The target was RNA pyrophosphohydrolase from Burkholderiales.

Target sequence: MDMMKTTSCGVLVLDPAGELLLCHATGSRYWDIPKGGVAGSEAGPQAAVREAREECGLRLEANELLDLGRFDYLRHKELLLYAVLMERFDTRQCVCVSTYVDRQGRVRPEMDAFRWAPFDDLQARCAPSLSSVLTGHLSLSSLLDDLLRAGKPKPAVFAFDATGKA

Starting binder sequence: MRRRRRGDYQNFYSEEQLEILQDRLLAIMEQNGLDPSQLDEAGRMLYKETSNNNPDLNPGMTEEEFVDLAAILYRIFRR

Predicted starting complex, target first:
């Protein structure tokens, strides 16, 4: 019996210089984008907005996202991806408010680091499955051109201060 | 070699192998009614299963090293 595919929704946050916002799941070998599964009955754009807020502290609106469509990703998982062009911001403003409890009983953030990465650095930083989507099935340079043509980069709005308080 | 390696045990595996381990971990939890508070138990069961049935997925790690890996896989794959 084949497992049904599950879905994760993510946002590609691009700056005008051709860099992508990455976040690092605590303990992971790889860097990732803000993404996660659908909660309750939310639609894909709403899930992507919620994950960006929870995982990197960015306040986005679903109507600001460009829908990139669906991508095969892992054996039993697909991605719904969205994109937004933002003015470059200092990633020290990013805060992950989602936490877990580690094996030693300590509360840890789900994401422990954030960075901008040039498009040509993604294969070195991201898992092969993710880098295949980002650099194999998408043209990020073409996406950036499209976003720049569509409008000006958006200034970042952060939901939390440096301590995680709204 | 691998049996004496320290550090990030994810580097022993291809991404596909990590996915296989995670799928088996989740299946073990479902089949045995284990919730996330019992993740260490699920990891020990996976260790035993791979040691007995699939040695390519157990490259000489100790049980505790494997349980550490399983906890990371559980959390990351829920993304």
């Amino acid at each position: 019996m084949d497992m049904m595919k599950t879905t994760s929704c993510g946002v590609l946050v691009l700056d005008p210089a051709g860099e992508l916002l990455l976040c690092h799941a605590t303990g992971s070998r790889y860097w990732d984008i803000p993404k996660g599964g659908v909660a309750g009955s939310e639609a894909g754009p709403q899930a992507a907005v919620r994950e960006a807020r929870e995982e990197c502290g960015l306040r986005l609106e679903a109507n600001e996202l460009l829908d990139l469509g669906r991508f095969d990703y892992l054996r039993h998982k697909e991605l719904l991806l969205y994109a937004v062009l933002m003015e470059r911001f200092d990633t020290r403003q990013c805060v992950c408010v989602s936490t877990y409890v580690d094996r030693q009983g300590r509360v840890r953030p789900e994401m422990d680091a954030f960075r901008w990465a040039p498009f040509d650095d993604l294969q070195a930083r991201c898992a092969p499955s993710l880098s295949s989507v980002l650099t194999g099935h998408l043209s990020l340079s073409s996406l950036l051109d499209d976003l720049l043509r569509a409008g000006k980069p958006k200034p970042a709005v952060f939901a939390f201060d440096a301590t995680g308080k709204a | 070699m691998r049996r004496r390696r320290r550090g990030d045990y994810q580097n022993f595996y291809s991404e596909e192998q990590l996915e296989i381990l995670q799928d088996r971990l989740l299946a073990i939890m479902e089949q045995n009614g284990l919730d996330p508070s019992q993740l260490d138990e699920a990891g020990r069961m996976l260790y035993k299963e791979t040691s007995n049935n699939n040695p390519d997925l157990n490259p000489g790690m100790t049980e505790e090293e494997f349980v550490d890996l399983a906890a990371i896989l559980y959390r990351i794959f829920r993304r």

All structures and effects described here are unverified predictions from a structural model, not measurements.

The substitutions p.Gln10Glu and p.Ile20Asp rendered the binder less potent in predicted binding. In the first helix, Gln10 had hydrogen-bonded to the backbone of target Gly27 and Arg29 and rested against Ser28; glutamate, whose side chain cannot donate a hydrogen bond, retained only Arg29. Asp20, in the second helix, gained a salt bridge to target Arg75, but the starting design remained the incumbent.

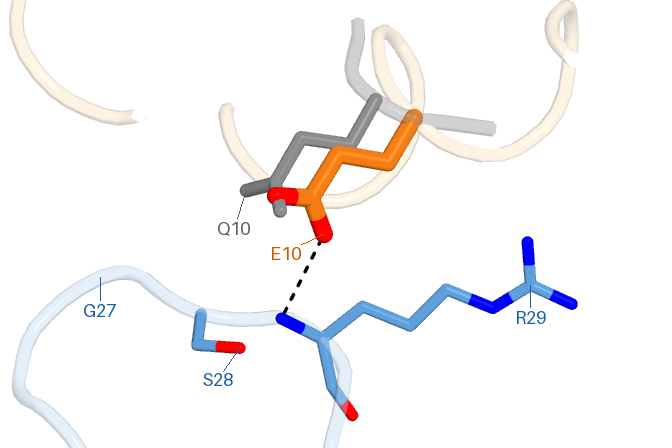
Position 10 in p.Gln10Glu beside target Gly27, Ser28 and Arg29, with the old side chain gray, the new one orange and target residues blue. Only one of the repeated predictions is pictured each time, with dashes for its possible hydrogen bonds; a bond that most other predictions lack is treated as absent in the text.

The modelled interaction between the target and the p.Gln10Thr, p.Arg79Glu mutant suffered greatly, and no reliable binding arrangement emerged. The binder's C-terminal Arg79 had formed salt bridges with target Asp32 and Glu55. A carboxylate would probably be repelled there, although the simultaneous loss of Gln10 may have contributed.

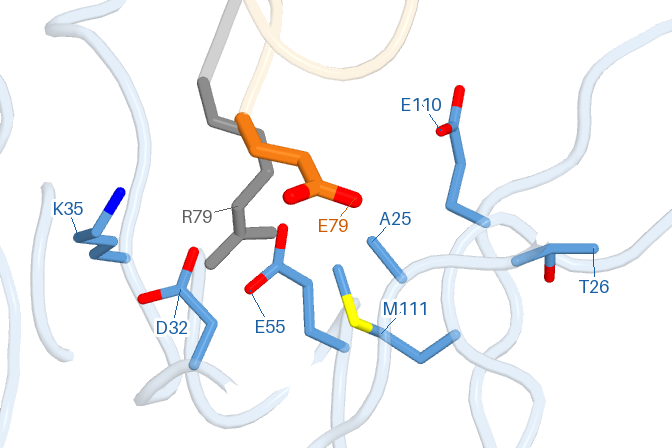
The p.Arg79Glu substitution, laid onto the earlier pose, near target Asp32, Lys35 and Glu55.

Predicted affinity after p.Arg44Glu, p.Asp68Ser and p.Arg75Glu was sharply reduced. The mutant could not be placed with confidence. In the fourth helix, binder Arg75 had paired with target Glu110, lain against Tyr100 and hydrogen-bonded to the Thr26 backbone, while Asp68 had paired with target Arg103. Losing these attractions presumably outweighed any relief of repulsion between binder Arg44 and that same Arg103.

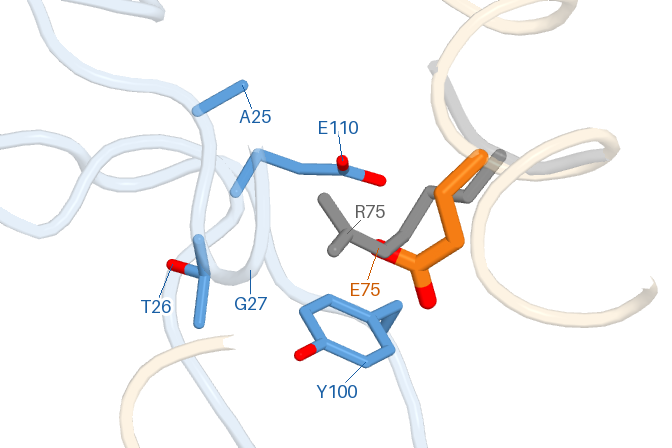
The p.Arg75Glu substitution, laid onto the earlier pose, near target Thr26, Tyr100 and Glu110.

Together, p.Glu19Asn and p.Gln22Ile made the binder more potent in the model, and this mutant became the incumbent. Asn19 gave up the glutamate's hydrogen bond to the backbone of target Arg75, but Ile22 met target His76, where glutamine had made no lasting contact. The binder shifted, bringing its Leu26 against His76 and its Phe77 against target Thr6. Added nonpolar contact may explain the gain, though neither substitution was tested alone.

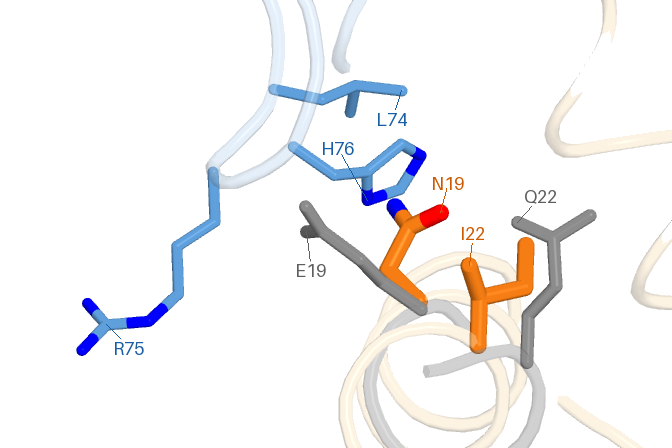
The p.Glu19Asn and p.Gln22Ile substitutions beside target Leu74, Arg75 and His76.

The predicted interaction suffered severely in the p.Gln10Lys, p.Leu26Gln, p.Arg79Gln mutant, which had no dependable pose. Binder Gln10 had bonded to target Gly27, and Leu26 had covered target His76. At position 79, glutamine could still donate hydrogen bonds but lacked the charge to pair with target Asp32 and Glu55, a plausible part of the loss.

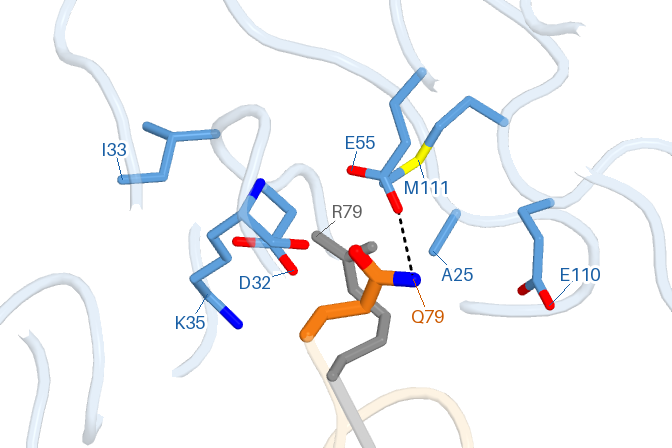
The p.Arg79Gln substitution near target Asp32, Ile33, Lys35 and Glu55.

Computed affinity was reduced after p.Leu26Asn and p.Phe77Leu. Asn26 only grazed target His76. Leu77 kept its backbone hydrogen bond to target Lys77 but lost the aromatic ring's contacts with Thr6 and His76. Both changes withdrew nonpolar surface from the same patch, a likely cause of the decline.

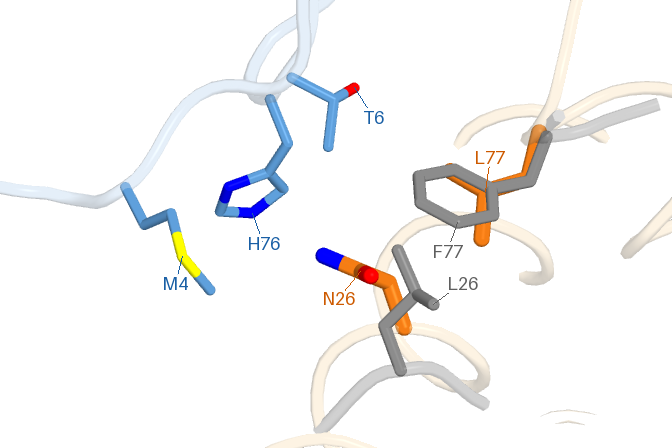
The p.Phe77Leu and p.Leu26Asn substitutions near target Met4, Thr6 and His76.

Introducing p.Arg3Tyr and p.Asp68Glu left the binder a weaker predicted partner. Position 3, in the N-terminal loop, made no steady contact with either side chain. Glu68 still touched target Arg103 but lacked the aspartate's salt bridge, suggesting that one extra methylene can misplace an otherwise suitable charge.

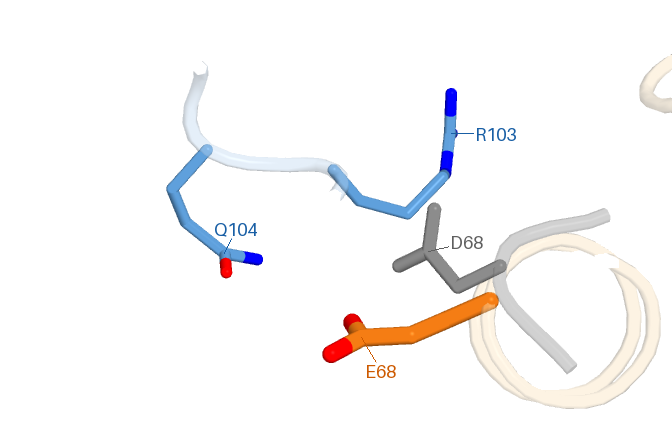
The p.Asp68Glu substitution beside target Arg103 and Gln104.

The interaction with the p.Ala71Pro, p.Phe77Arg, p.Arg78Tyr mutant was predicted to suffer greatly, and the model settled on no trustworthy complex. Binder Ala71 and Arg78 had only brushed the target, whereas Phe77 had lain against target Thr6 and His76. Proline may have distorted the fourth helix, and arginine at 77 would have brought positive charge near target Lys77.

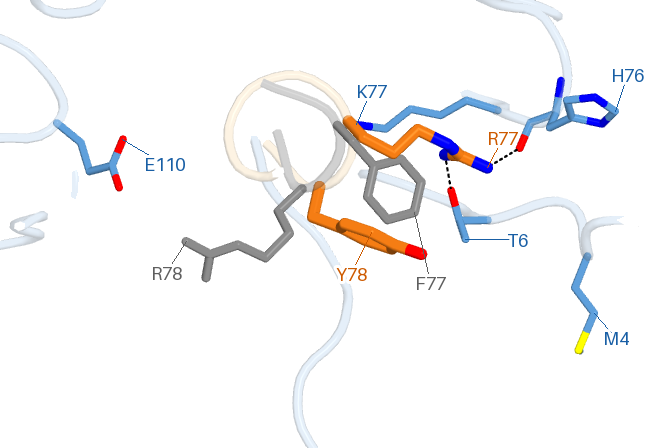
The p.Phe77Arg and p.Arg78Tyr substitutions near target Thr6, His76, Lys77 and Glu110.

Expected affinity fell steeply after p.Leu26Ala, p.Asp40Lys and p.Arg75Glu, leaving the binder's placement uncertain. Alanine shortened the side chain that had reached target His76. The other substitutions reversed charges that had paired with target Arg103 and Glu110, respectively, probably turning attraction into repulsion.

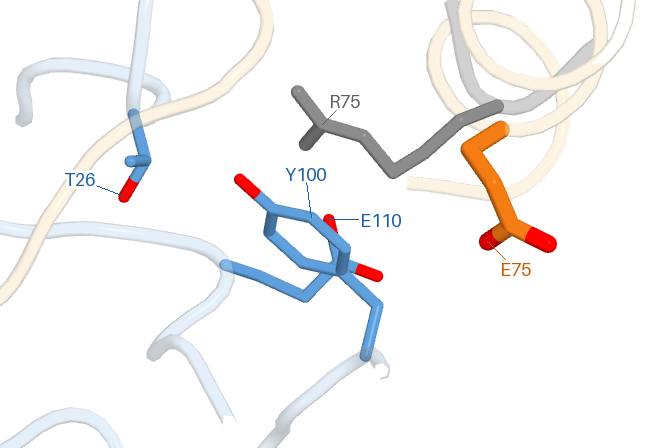
The p.Arg75Glu substitution, laid onto the earlier pose, beside target Thr26, Tyr100 and Glu110.

The combination of p.Arg3Gln, p.Arg75Val and p.Arg78Ser rendered the binder far less potent in the prediction. Position 3 stayed free of the target, and position 78 stayed peripheral. Val75 still touched target Tyr100 but bonded to neither Thr26 nor Glu110, and binder Leu26 and Phe77 lost contacts with target His76 and Thr6, respectively. Nonpolar contact alone seemed a poor replacement for arginine's reach and charge.

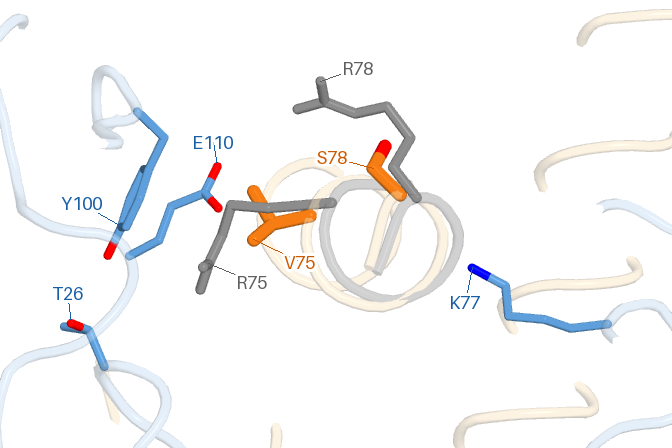
The p.Arg75Val and p.Arg78Ser substitutions near target Thr26, Lys77, Tyr100 and Glu110.

The computed interaction suffered heavily with p.Asn19Phe and p.Glu64Lys. Phe19 lay against target Leu74 and Ser129, a closer engagement than asparagine had achieved, while binder Glu15 lost touch with target Ala127. In the fourth helix, Lys64 forfeited the salt bridge to target Arg103. That reversal may have been costly, although an unfavorable effect of the bulky ring could not be excluded.

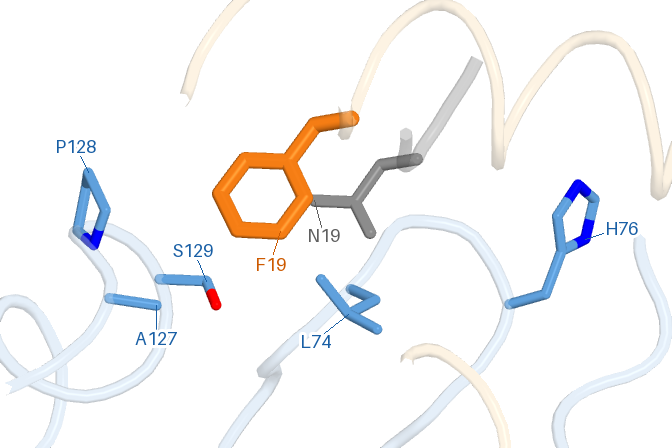
The p.Asn19Phe substitution among target Leu74, His76, Pro128 and Ser129.

Predicted affinity was lower after p.Arg3Trp, p.Asp40Tyr and p.Val67Glu. Trp3 found no partner. Tyr40, in the third helix, lost the salt bridge to target Arg103, and Glu67 formed none in its place, although valine had grazed that arginine. Binder Leu26 also left target His76. A nearby negative charge was apparently no substitute for a well-positioned one.

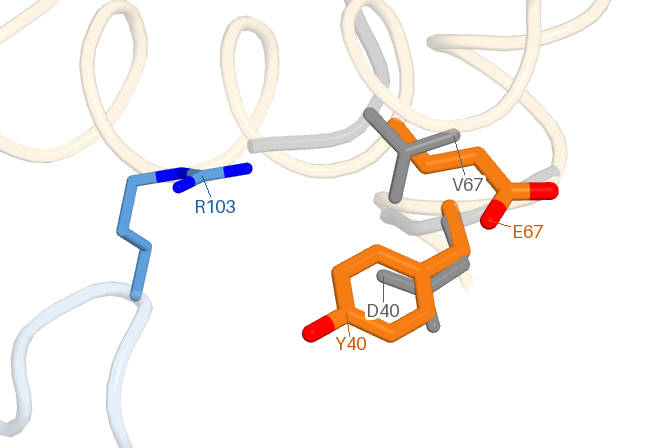
The p.Asp40Tyr and p.Val67Glu substitutions near target Arg103.

With p.Gln10Leu and p.Asp40Glu, the binder became much less potent in the model. Leu10 stayed against target Gly27 and Ser28 and bonded through its backbone to Arg29, but lost the hydrogen bond to Gly27. Glu40 no longer engaged target Arg103, again suggesting that length mattered alongside charge. Target His76 gained contact with binder Asp23 but lost binder Phe77.

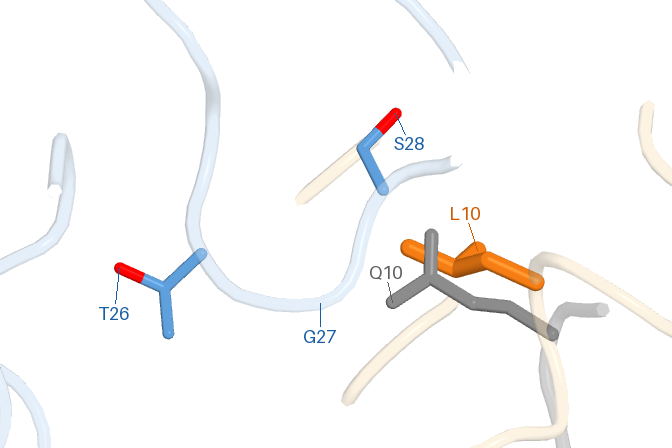
The p.Gln10Leu substitution beside target Thr26, Gly27 and Ser28.

The modelled interaction suffered in the p.Gln10Asp, p.Asn11Asp, p.Glu64Asp mutant. Asp10 moved from target Gly27 and Ser28 to Arg29, with which Asp11 formed a new salt bridge, and Asp64 preserved the pairing with target Arg103. The binder shifted, however, and its Glu15 lost contact with target Ala127 and its hydrogen bonds to Ser129. These mixed changes did not clearly explain the outcome.

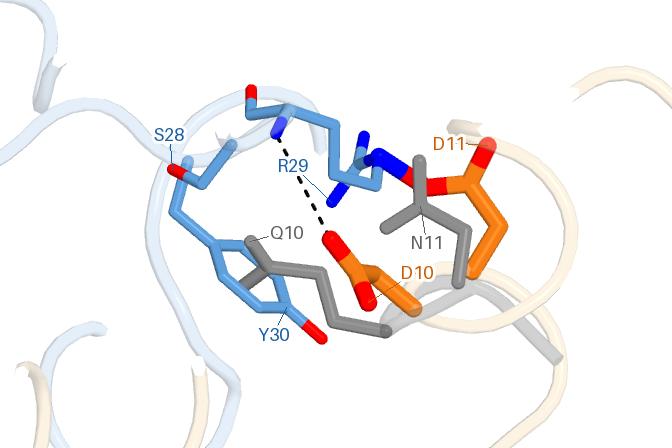
The p.Gln10Asp and p.Asn11Asp substitutions near target Ser28, Arg29 and Tyr30, with the old binder laid onto the new pose.

Affinity after p.Glu15Asp and p.Asp23Pro was predicted to be greatly reduced. Asp15 lost target Ala127 but kept the hydrogen bonds to Ser129, while Pro23 exchanged a hydrogen bond to target His76 for simple contact. The pose changed, separating binder Asn11, Leu26 and Phe77 from target Arg29, His76 and Thr6, respectively. Proline, lacking a backbone amide hydrogen, may have disturbed the second helix.

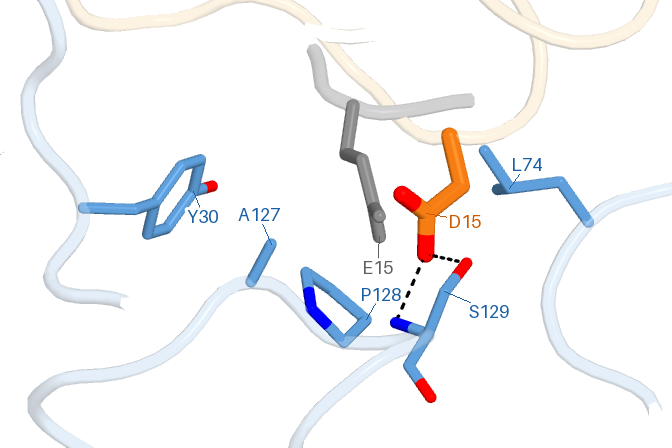
The p.Glu15Asp substitution near target Ala127, Pro128 and Ser129.

The substitutions p.Arg75Lys, p.Phe77Trp and p.Arg79Asp rendered the binder far less potent by prediction, with no credible docking. Lysine preserved the charge that had faced target Glu110, and tryptophan enlarged the ring that had met target Thr6 and His76. Asp79 reversed the charge that had paired with target Asp32 and Glu55, the likeliest problem, so the conservative changes could not be judged separately.

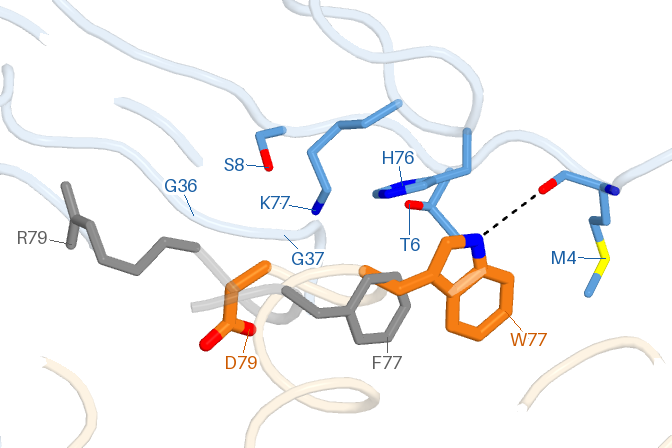
The p.Arg79Asp and p.Phe77Trp substitutions near target Thr6, Ser8, His76 and Lys77.

The predicted interaction benefited from p.Arg3Met, p.Arg6Gln and p.Glu15Leu, and this mutant replaced the incumbent. Met3 made no stable contact, and Gln6, in the same loop, newly brushed target Arg29. Leu15 surrendered the glutamate's hydrogen bonds but still touched target Ser129. As the binder shifted, its Leu18 met target Leu74, its Gln10 bonded to the Arg29 backbone instead of Gly27, and its Leu26 left target His76. Nonpolar packing may have helped, as may removing arginines near target Arg29, but no single substitution could be credited.

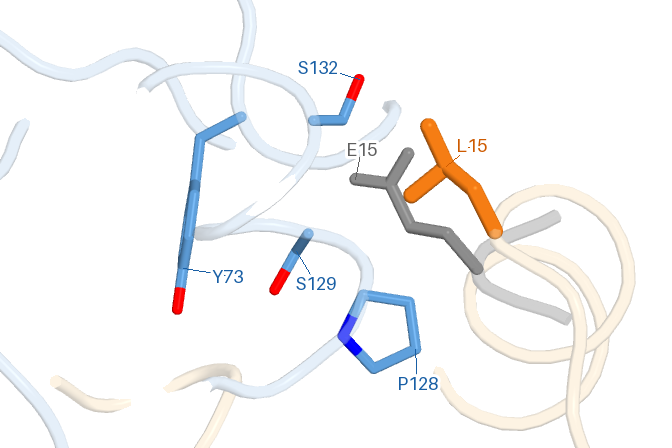
The p.Glu15Leu substitution near target Tyr73, Pro128, Ser129 and Ser132, with the old binder laid onto the new pose.

This mutant was the best overall, with a confidently modelled interface. It carried p.Arg3Met, p.Arg6Gln, p.Glu15Leu, p.Glu19Asn and p.Gln22Ile.

Final binder sequence: MRMRRQGDYQNFYSLEQLNILIDRLLAIMEQNGLDPSQLDEAGRMLYKETSNNNPDLNPGMTEEEFVDLAAILYRIFRR

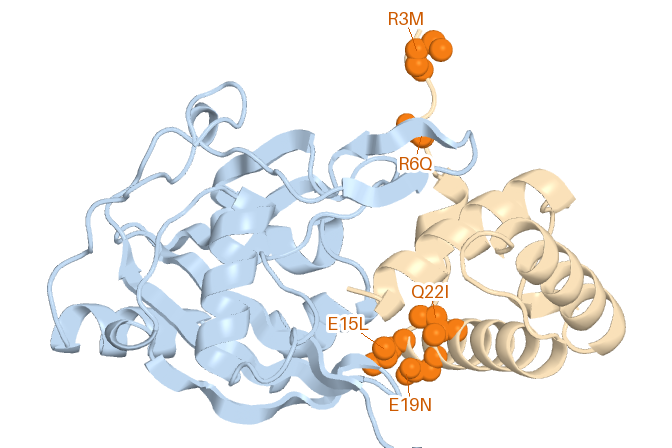
The whole final complex, with the target pale blue, the binder pale orange and side chains that differ from the start as orange spheres.

The predictions favored a binder anchored by complementary charges, although every mutant combined substitutions and individual preferences remain inferences. Binder position 79 appeared to need arginine for target Asp32, Glu55 and Glu110, and position 75 arginine for target Glu110, Tyr100 and the Thr26 backbone. Target Arg103 was best met by binder Asp40, Glu64 and Asp68, with the shorter acid preferred at 40 and 68. Glutamine was favored at binder position 10, where it could hydrogen-bond to the backbone of the target's Gly27–Arg29 loop.

Beside these polar anchors, the predictions favored nonpolar side chains: binder Leu15 against target Ser129, and Leu18, Ile22 and Phe77 around target Leu74, with Asn19 and Asp23 engaging target Arg75. Neither hydrogen bonds from binder position 15 nor contact between binder Leu26 and target His76 appeared essential. The predictions argued against removing or reversing the anchoring charges, shrinking the ring at binder position 77, placing proline within the helices, and counting on a new salt bridge to repay contacts lost elsewhere.